Designing a nanobody against a RelE/ParE family toxin

The target is a type II toxin-antitoxin system RelE/ParE family toxin from Pseudomonadota.

Target sequence: MPELEWTELARADLLAIVDYISDDNPDAAQRLKDDIEAKTAKLSEYPKLYRPGRILGTRELVVWANYVIVYSEDPFVVRILRVLHAAQQWPPAAAVSSSNPASQ

Starting nanobody, numbered sequentially along the chain: EVQLVESGGGLVQPGGSLRLSCAASDYTGSIEVMGWYRQAPGKGREFVAAIGIGGYANYADSVKGRFTISRDNSKNTVYLQMNSLRAEDTAVYYCAATLDLSEGREYWGQGTQVTVSS

This is the structural model for those sequences.
């Protein structure tokens, strides 16, 4: 069973989202954080549960319809790469080659 | 900057085989993931297979058991052995490479046509 790891970027992503929501609704922020943590924790048991993501080598888990957890998996580790709001651009425009026909 | 060049496409009868190759040029570093997407006429991009630098492969359900992905890290080259080909495998096959998963740095080849027709 692979270990679960969070990258520094993913941890920062989650904190930023929770902080933003907490300004107006601390209870919702806590529920989102708890739900994201619960769903990502299950990925150690079911690393291939969610379909391949927009970037080769990733998978995407949607929480509350509006939040996308980008992760990778191999036999030893499930790595949480990013936590994004659905309105955010992914992949980032600066990181995508102009020759990518599917990124539009 | 990375340039990906595919080869090995063509016309084949149902049940036949093809082997695709894709070499990354103008890049000497490590590539975290290499793999393949495909796009049939009038359809969106579909994931086919990916392989990490350590050799761990993932496949779309539609190709499991028929396609085998491999890579040669010394040449930054990825291969797709396609067996038991079917008409629904007809598509342009694009090589893709992800240099950095967290940053979403992905590059694509120009594509190679695979046509399965009797």
């Amino acid at each position: 069973m692979p270990e679960l790891e969070w990258t520094e970027l993913a941890r920062a992503d989650l904190l930023a989202i929770v902080d933003y929501i907490s300004d107006d609704n601390p209870d919702a922020a806590q529920r989102l954080k708890d739900d994201i943590e619960a769903k990502t924790a299950k990925l150690s048991e079911y690393p291939k549960l969610y379909r391949p993501g927009r970037i080769l080598g990733t998978r995407e888990l949607v929480v509350w319809a509006n939040y996308v957890i980008v992760y990778s998996e191999d036999p030893f580790v499930v790595r949480i790469l990013r936590v994004l709001h659905a309105a955010q651009q992914w992949p980032p425009a600066a990181a995508v080659s102009s020759s990518n026909p599917a990124s539009q | 900057e990375v340039q990906l060049v595919e080869s090995g496409g063509g016309l084949v009868q149902p049940g036949g085989s093809l082997r695709l190759s894709c070499a990354a040029s103008d890049y000497t570093g490590s590539i975290e993931v290499m793999g393949w997407y495909r796009q049939a006429p009038g359809k969106g991009r579909e994931f086919v297979a990916a392989i990490g630098i350590g050799g761990y492969a993932n496949y779309a359900d539609s190709v499991k058991g028929r396609f085998t992905i491999s890579r040669d890290n010394s040449k930054n080259t990825v291969y797709l052995q396609m067996n038991s080909l079917r008409a629904e495998d007809t598509a342009v096959y694009y090589c893709a490479a992800t240099l950095d998963l967290s940053e979403g740095r992905e590059y694509w080849g120009q594509g190679t046509q695979v046509t399965v027709s009797s």

All structures and outcomes here are computed predictions, and none comes from a binding experiment.

1. What happens on changing the binder's serine 102 to alanine, in CDR3? Prediction: Expected binding is about the same. Serine only grazes the target's Thr7, Leu9, Leu81, Arg82 and Trp90, while alanine rests against Leu81. The hydroxyl appears dispensable, but the starting design remains the best so far.

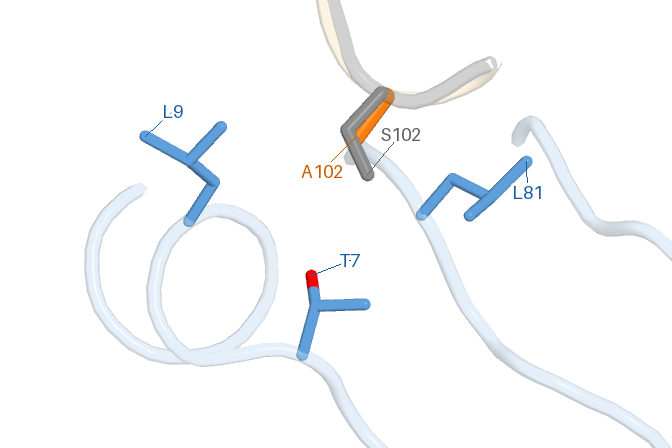
Serine 102 to alanine near target Thr7, Leu9 and Leu81, with the old side chain gray, the new one orange and target residues blue. Throughout, dashed lines are the polar contacts of just the one model drawn; some don't hold up in repeat predictions, and the text doesn't count them.

2. How does the binder fare with glycine 35 to tyrosine in CDR1 and arginine 105 to histidine in CDR3? Prediction: It is expected to be a far weaker binder. Gly35 lies just within reach of target Leu56, and Arg105 leans on target Ala95. The mutant cannot be placed reliably, so its contacts are unknown. Tyrosine may crowd Leu56, but either mutation could be responsible.

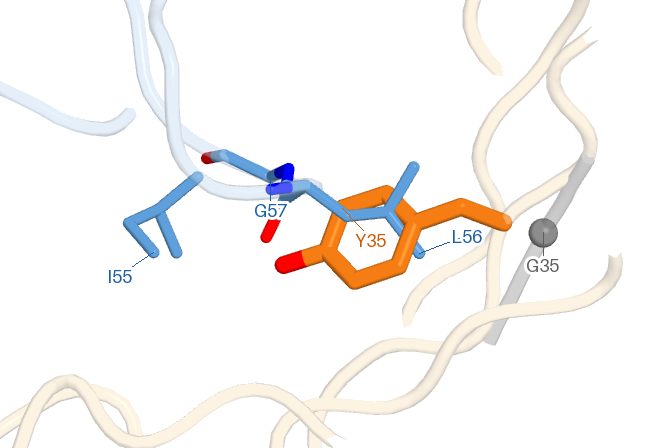
Glycine 35 to tyrosine, overlaid on the earlier pose beside target Ile55, Leu56 and Gly57.

3. What follows from valine 33 to tyrosine in CDR1 with glycine 104 to phenylalanine in CDR3? Prediction: The pair is predicted to strengthen binding, and both are carried forward. Tyr33 keeps valine's contacts with target Leu56 and Gly57. Where glycine hardly reaches the surface, Phe104 settles against target Ile55, Leu81, Arg82 and Trp90. Covering this largely hydrophobic patch with a ring plausibly helps, though neither mutation is tested alone.

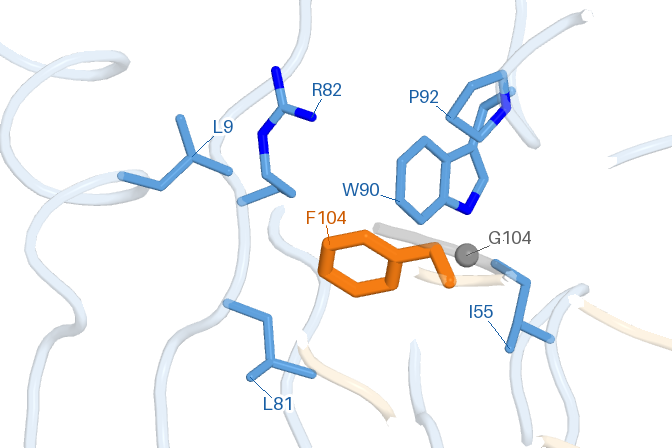
Glycine 104 to phenylalanine among target Leu9, Ile55, Leu81, Arg82, Trp90 and Pro92.

4. What is the effect of asparagine 58 to aspartate, in CDR2? Prediction: Modelled binding is essentially unchanged, and asparagine stays. Asn58 hydrogen-bonds to target Lys48, Arg59 and Glu73. Aspartate forms salt bridges with the lysine and arginine but brings its negative charge close to Glu73, so attraction and repulsion may cancel.

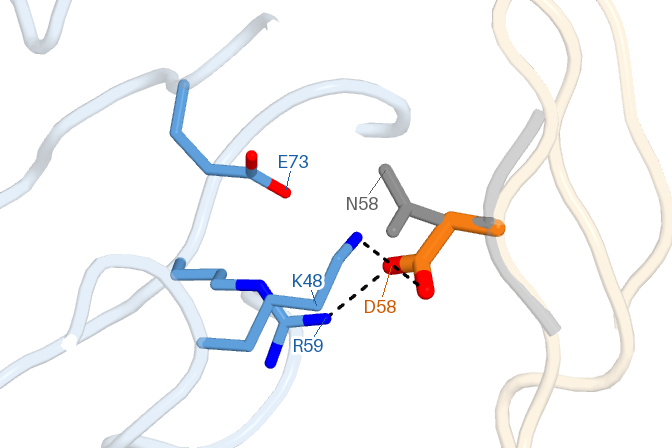
Asparagine 58 to aspartate beside target Lys48, Arg59 and Glu73.

5. What about glycine 35 to leucine with tyrosine 56 to tryptophan, the latter in CDR2? Prediction: This mutant is a much poorer predicted binder. Tyr56 hydrogen-bonds to target Lys48 and Glu73 and lies along Glu73, Asp74 and Pro75. The mutant has no trustworthy placement to compare. Losing the tyrosine hydroxyl could matter, as could adding bulk at position 35 next to target Leu56.

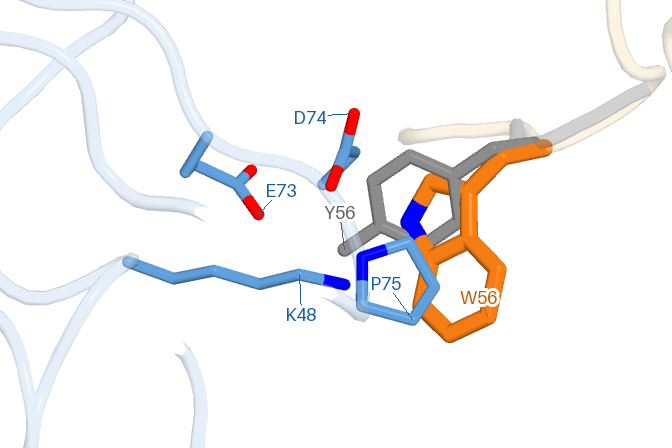
Tyrosine 56 to tryptophan, overlaid on the earlier pose with target Lys48, Glu73, Asp74 and Pro75.

6. How do glycine 35 to aspartate and phenylalanine 104 to tyrosine act together? Prediction: They are predicted to weaken binding greatly. The mutant's position is too uncertain to assign contacts. In the earlier pose, the mutations would put a charge near target Leu56 and a hydroxyl at the hydrophobic patch under Phe104. Every replacement of Gly35 has fared badly, suggesting little room there, although each comes with a second mutation.

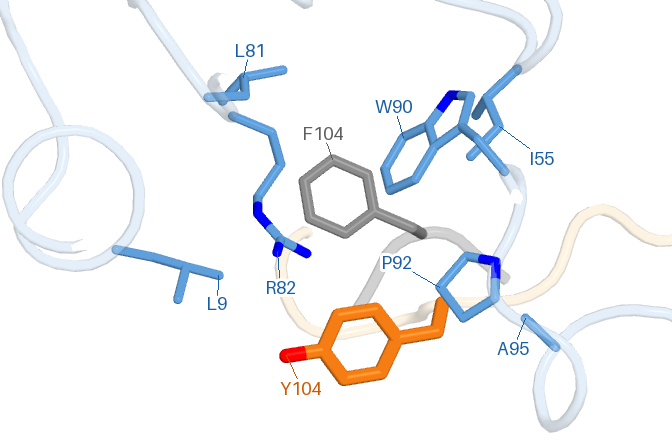
Phenylalanine 104 to tyrosine, overlaid on the earlier pose near target Ile55, Leu81, Arg82 and Trp90.

7. What does glutamate 106 to asparagine do in CDR3? Prediction: The mutant is expected to be a stronger binder and becomes the best design so far. Glutamate only skims the target at this stage, whereas asparagine hydrogen-bonds to the backbone of target Arg54 and Leu56 and sits against Ile55. A short, neutral amide can donate hydrogen bonds as well as accept them, which probably suits this loop. The gain comes despite binder Phe47 losing contact with target Leu56, and binder Phe104 with target Ile55.

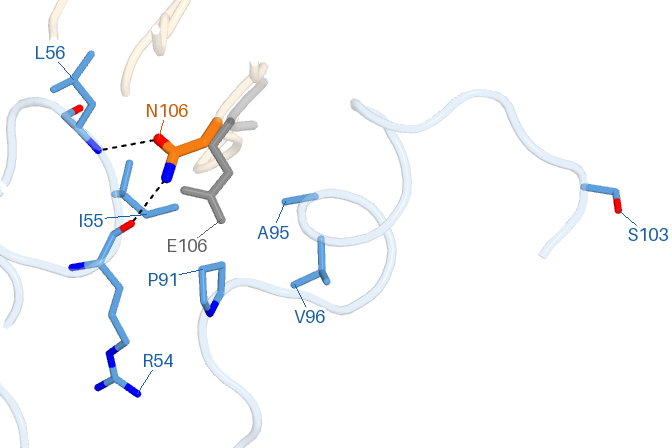
Glutamate 106 to asparagine with target residues including Arg54, Ile55 and Leu56.

8. What comes of threonine 98 to valine and leucine 101 to methionine, both in CDR3? Prediction: The result is a better predicted binder, and both mutations are kept. Val98 trades threonine's hydrogen bond to the backbone of target Leu56 for nonpolar contact with that residue. Met101, like leucine, meets target Gly57, Thr58 and Leu81. Binder Phe47 and Phe104 also regain target Leu56 and Ile55, respectively. A snugger hydrophobic fit seems likely, but the credit cannot be divided.

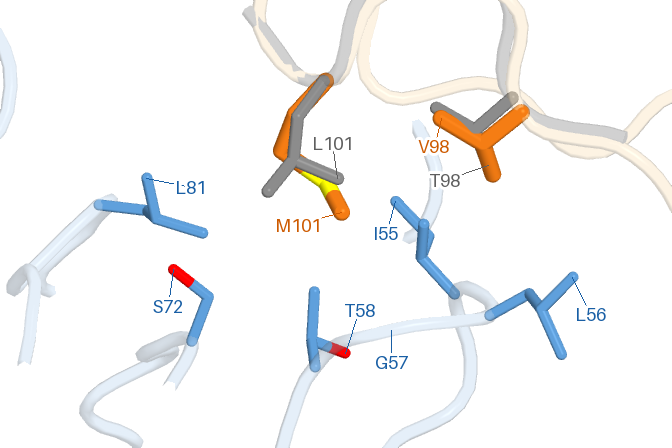
Threonine 98 to valine and leucine 101 to methionine around target Ile55 through Thr58, Ser72 and Leu81.

9. How does a mutant with tyrosine 56 to isoleucine and asparagine 106 to isoleucine compare? Prediction: Much weaker binding is expected. No dependable pose emerges. Isoleucine side chains cannot reproduce the hydrogen bonds from Tyr56 to target Lys48 and Glu73, or from Asn106 to the target backbone, so either loss may contribute.

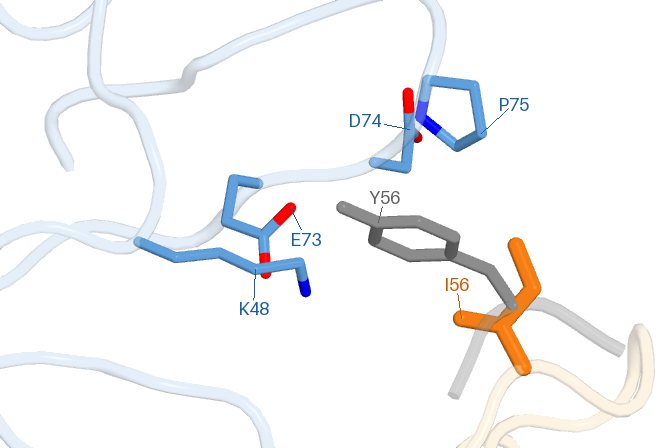
Tyrosine 56 to isoleucine with target Lys48, Glu73, Asp74 and Pro75.

10. What results from asparagine 58 to glutamate? Prediction: This mutation is predicted to weaken binding. Like aspartate, glutamate replaces asparagine's hydrogen bonds with salt bridges to target Lys48 and Arg59 while approaching the negative Glu73. It also presses against Lys48. Since aspartate is tolerated in mutant 4, the extra length may be what fits poorly.

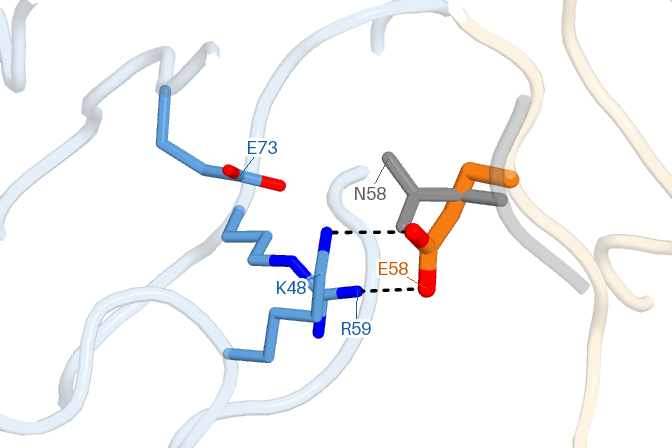
Asparagine 58 to glutamate beside target Lys48, Arg59 and Glu73.

11. What happens with tyrosine 33 to phenylalanine and, in CDR3, glutamate 103 to threonine? Prediction: The mutant is a far poorer predicted binder. Phe33 still meets target Leu56 and Gly57, and neither residue at 103 makes lasting contact. Binder Phe104 loses target Leu9, while binder Trp108 gains target Pro101. These small differences do not explain so large a drop.

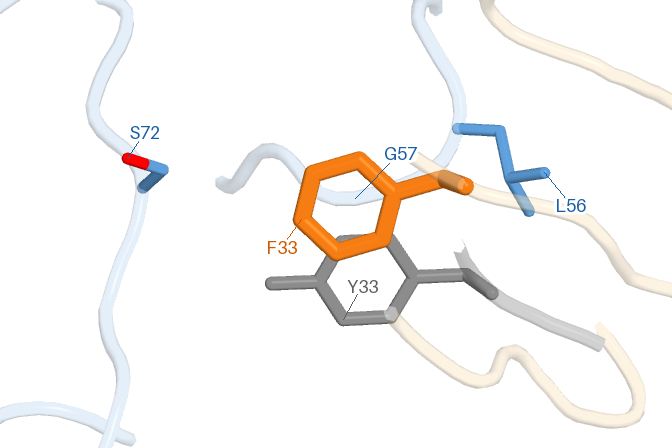
Tyrosine 33 to phenylalanine near target Leu56, Gly57 and Ser72.

12. What about glutamate 103 to aspartate with phenylalanine 104 to proline? Prediction: This is expected to be a weaker binder. Position 103 still has no stable hold on the target. Phe104 spans target Leu9, Ile55, Leu81, Arg82, Trp90 and Pro92, but proline reaches only Ile55. Uncovering the patch is the likelier cause, though the mutations are not separated.

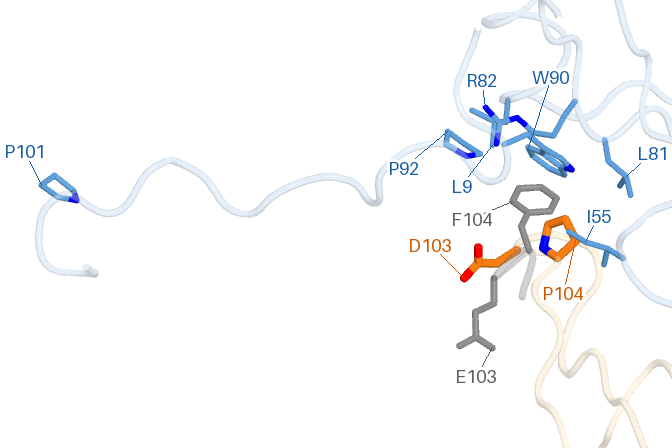
Glutamate 103 to aspartate and phenylalanine 104 to proline, with target residues including Leu9, Ile55, Leu81 and Trp90.

13. How does phenylalanine 104 to tryptophan fare? Prediction: Computed binding stays about level, and phenylalanine is retained. Tryptophan touches the same target residues, while the binder's framework Tyr37 loses its hydrogen bond to the backbone of target Leu56. The patch seems to accept a larger aromatic ring without rewarding it.

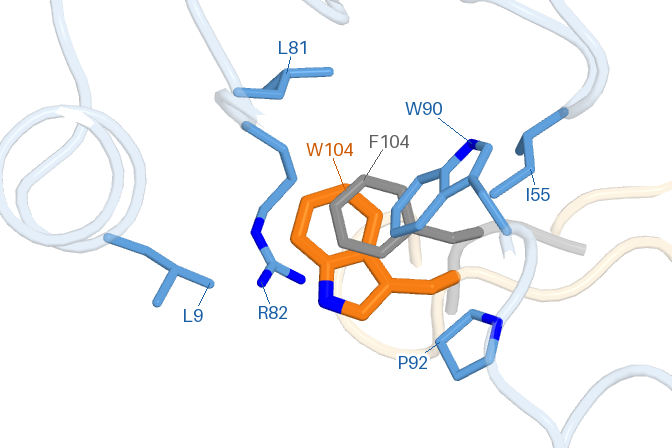
Phenylalanine 104 to tryptophan among target Leu9, Ile55, Leu81, Arg82, Trp90 and Pro92.

14. What follows from tyrosine 33 to glycine and tyrosine 56 to valine? Prediction: Together they are predicted to weaken binding sharply. Gly33 gives up target Gly57 and only brushes Leu56. Val56 keeps none of tyrosine's steady contacts, and binder Asn58 loses its hydrogen bond to target Glu73. Both replacements are probably too short to fill the space the rings occupy.

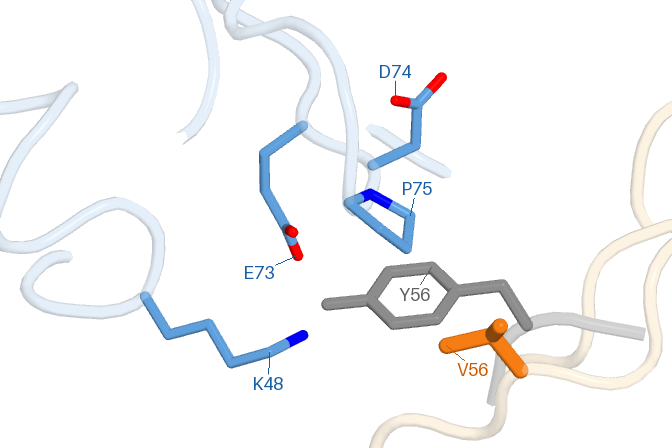
Tyrosine 56 to valine with target Lys48, Glu73, Asp74 and Pro75.

15. What do tyrosine 33 to asparagine and arginine 105 to glutamate do? Prediction: They give a much poorer predicted binder. Asn33 holds target Leu56 but not Gly57, and position 105 makes only glancing contact before and after. Binder Met101 comes away from target Thr58 and Leu81, and binder Phe104 from target Leu9. Tyr33 may help support CDR3, though the charge reversal could also disturb that loop.

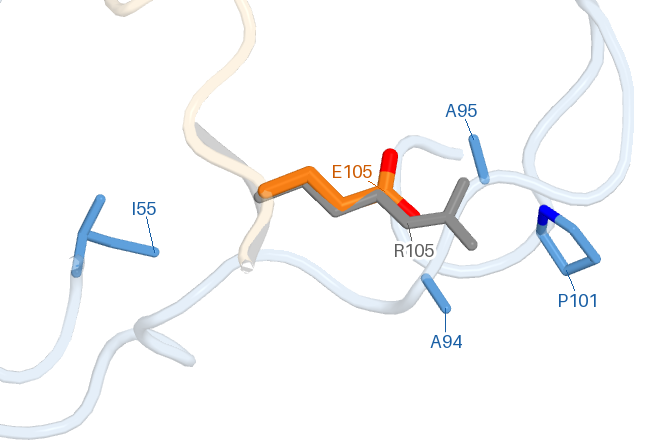
Arginine 105 to glutamate with target Ile55, Ala94, Ala95 and Pro101.

16. How does asparagine 58 to aspartate combine with methionine 101 to alanine? Prediction: Binding is predicted to weaken. Asp58 again pairs with target Lys48 and Arg59, close to Glu73. Alanine loses methionine's contacts with target Gly57, Thr58 and Leu81, and binder Phe104 slips off target Leu9 and Ile55. Aspartate alone makes little difference in an earlier design, so shortening residue 101 is the probable cost.

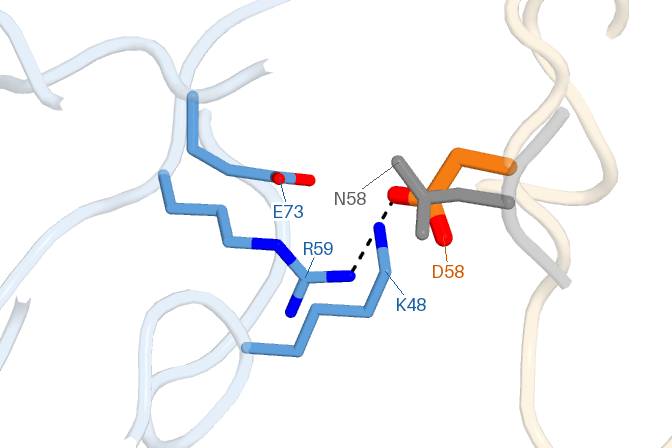
Asparagine 58 to aspartate with target Lys48, Arg59 and Glu73.

17. What is the effect of tyrosine 56 to threonine with alanine 96 to isoleucine in CDR3? Prediction: A far weaker binder is expected. Ala96 just reaches target Leu56, but neither new residue makes a stable contact, and the binder shifts position. Hydrogen bonds from binder Tyr37 to target Leu56 and from binder Asn58 to target Glu73 disappear. This fits an anchoring role for Tyr56, although bulk at 96 may contribute.

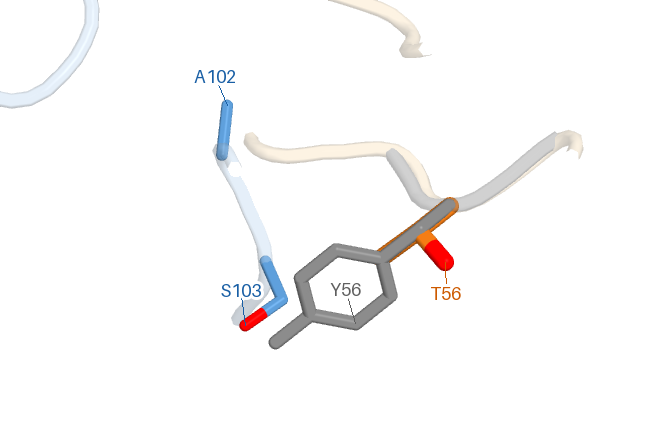
Tyrosine 56 to threonine, with the earlier binder overlaid on the new pose and target Ala102 and Ser103 drawn.

18. What comes of tyrosine 33 to phenylalanine with asparagine 58 to glutamine? Prediction: The mutant is a poorer predicted binder. Phe33 preserves the ring's contacts, but Gln58 bonds only to target Glu73, leaving Lys48 and Arg59. The binder moves, and its Phe104 loses target Leu9, Leu81 and Pro92. As with glutamate, length at 58 may be unfavorable, though the missing hydroxyl at 33 could matter too.

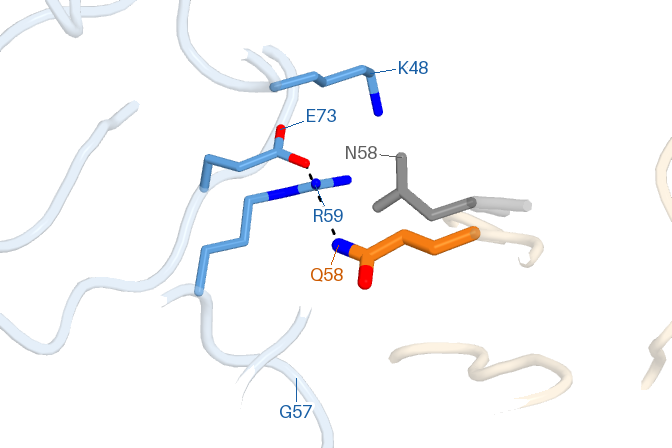
Asparagine 58 to glutamine near target Lys48, Gly57, Arg59 and Glu73.

19. How do tyrosine 56 to arginine and asparagine 106 to serine fare? Prediction: The pair is predicted to weaken binding greatly. Arg56 still lies against target Asp74 and Pro75 and engages Glu73 through a salt bridge and a backbone hydrogen bond, but it nears the positive Lys48. Ser106 loses asparagine's bonds to the target backbone, and binder Tyr37 and Asn58 also lose hydrogen bonds. Repulsion and lost bonds together may outweigh the salt bridge.

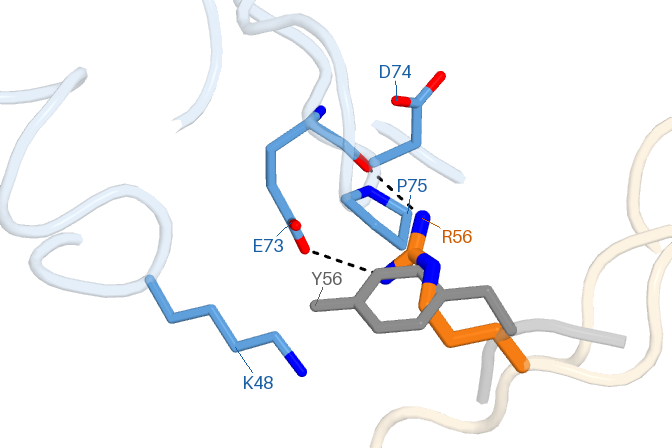
Tyrosine 56 to arginine beside target Lys48, Glu73, Asp74 and Pro75.

The best design overall is mutant 8, a far better predicted binder than the start, with a confidently modelled interface. It carries valine 33 to tyrosine, threonine 98 to valine, leucine 101 to methionine, glycine 104 to phenylalanine and glutamate 106 to asparagine.

Final sequence: EVQLVESGGGLVQPGGSLRLSCAASDYTGSIEYMGWYRQAPGKGREFVAAIGIGGYANYADSVKGRFTISRDNSKNTVYLQMNSLRAEDTAVYYCAAVLDMSEFRNYWGQGTQVTVSS

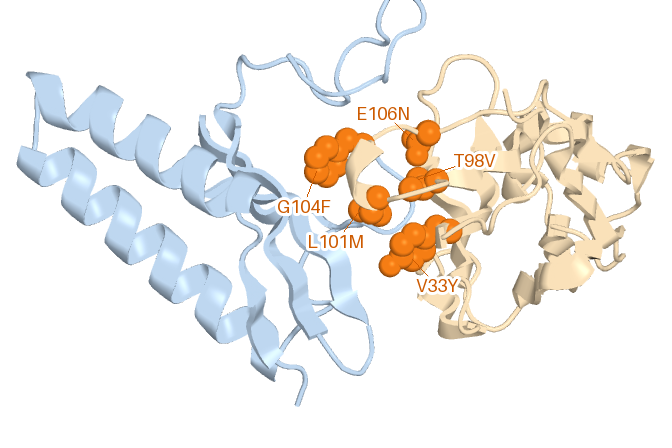
The final complex, with the target pale blue, the binder pale orange and side chains that differ from the start as orange spheres.

The predictions favor a binder that surrounds target Leu56 with Tyr33, Tyr37, Phe47, Ala50 and Val98, while a short amide at 106 hydrogen-bonds to the same target loop's backbone. They favor a long nonpolar side chain at binder position 101 and an aromatic ring at 104, covering the patch around target Leu81 and Trp90. Opposite the mixed charges of target Lys48, Arg59 and Glu73, they favor the neutral hydrogen-bonding residues Tyr56 and Asn58, with aspartate tolerated at 58.

The predictions argue against lengthening binder residue 58 and show no benefit from adding salt bridges at that site. On the less certain evidence of paired mutations, they also argue against replacing Tyr33, Gly35, Tyr56 or Asn106, and against shrinking residues 101 and 104.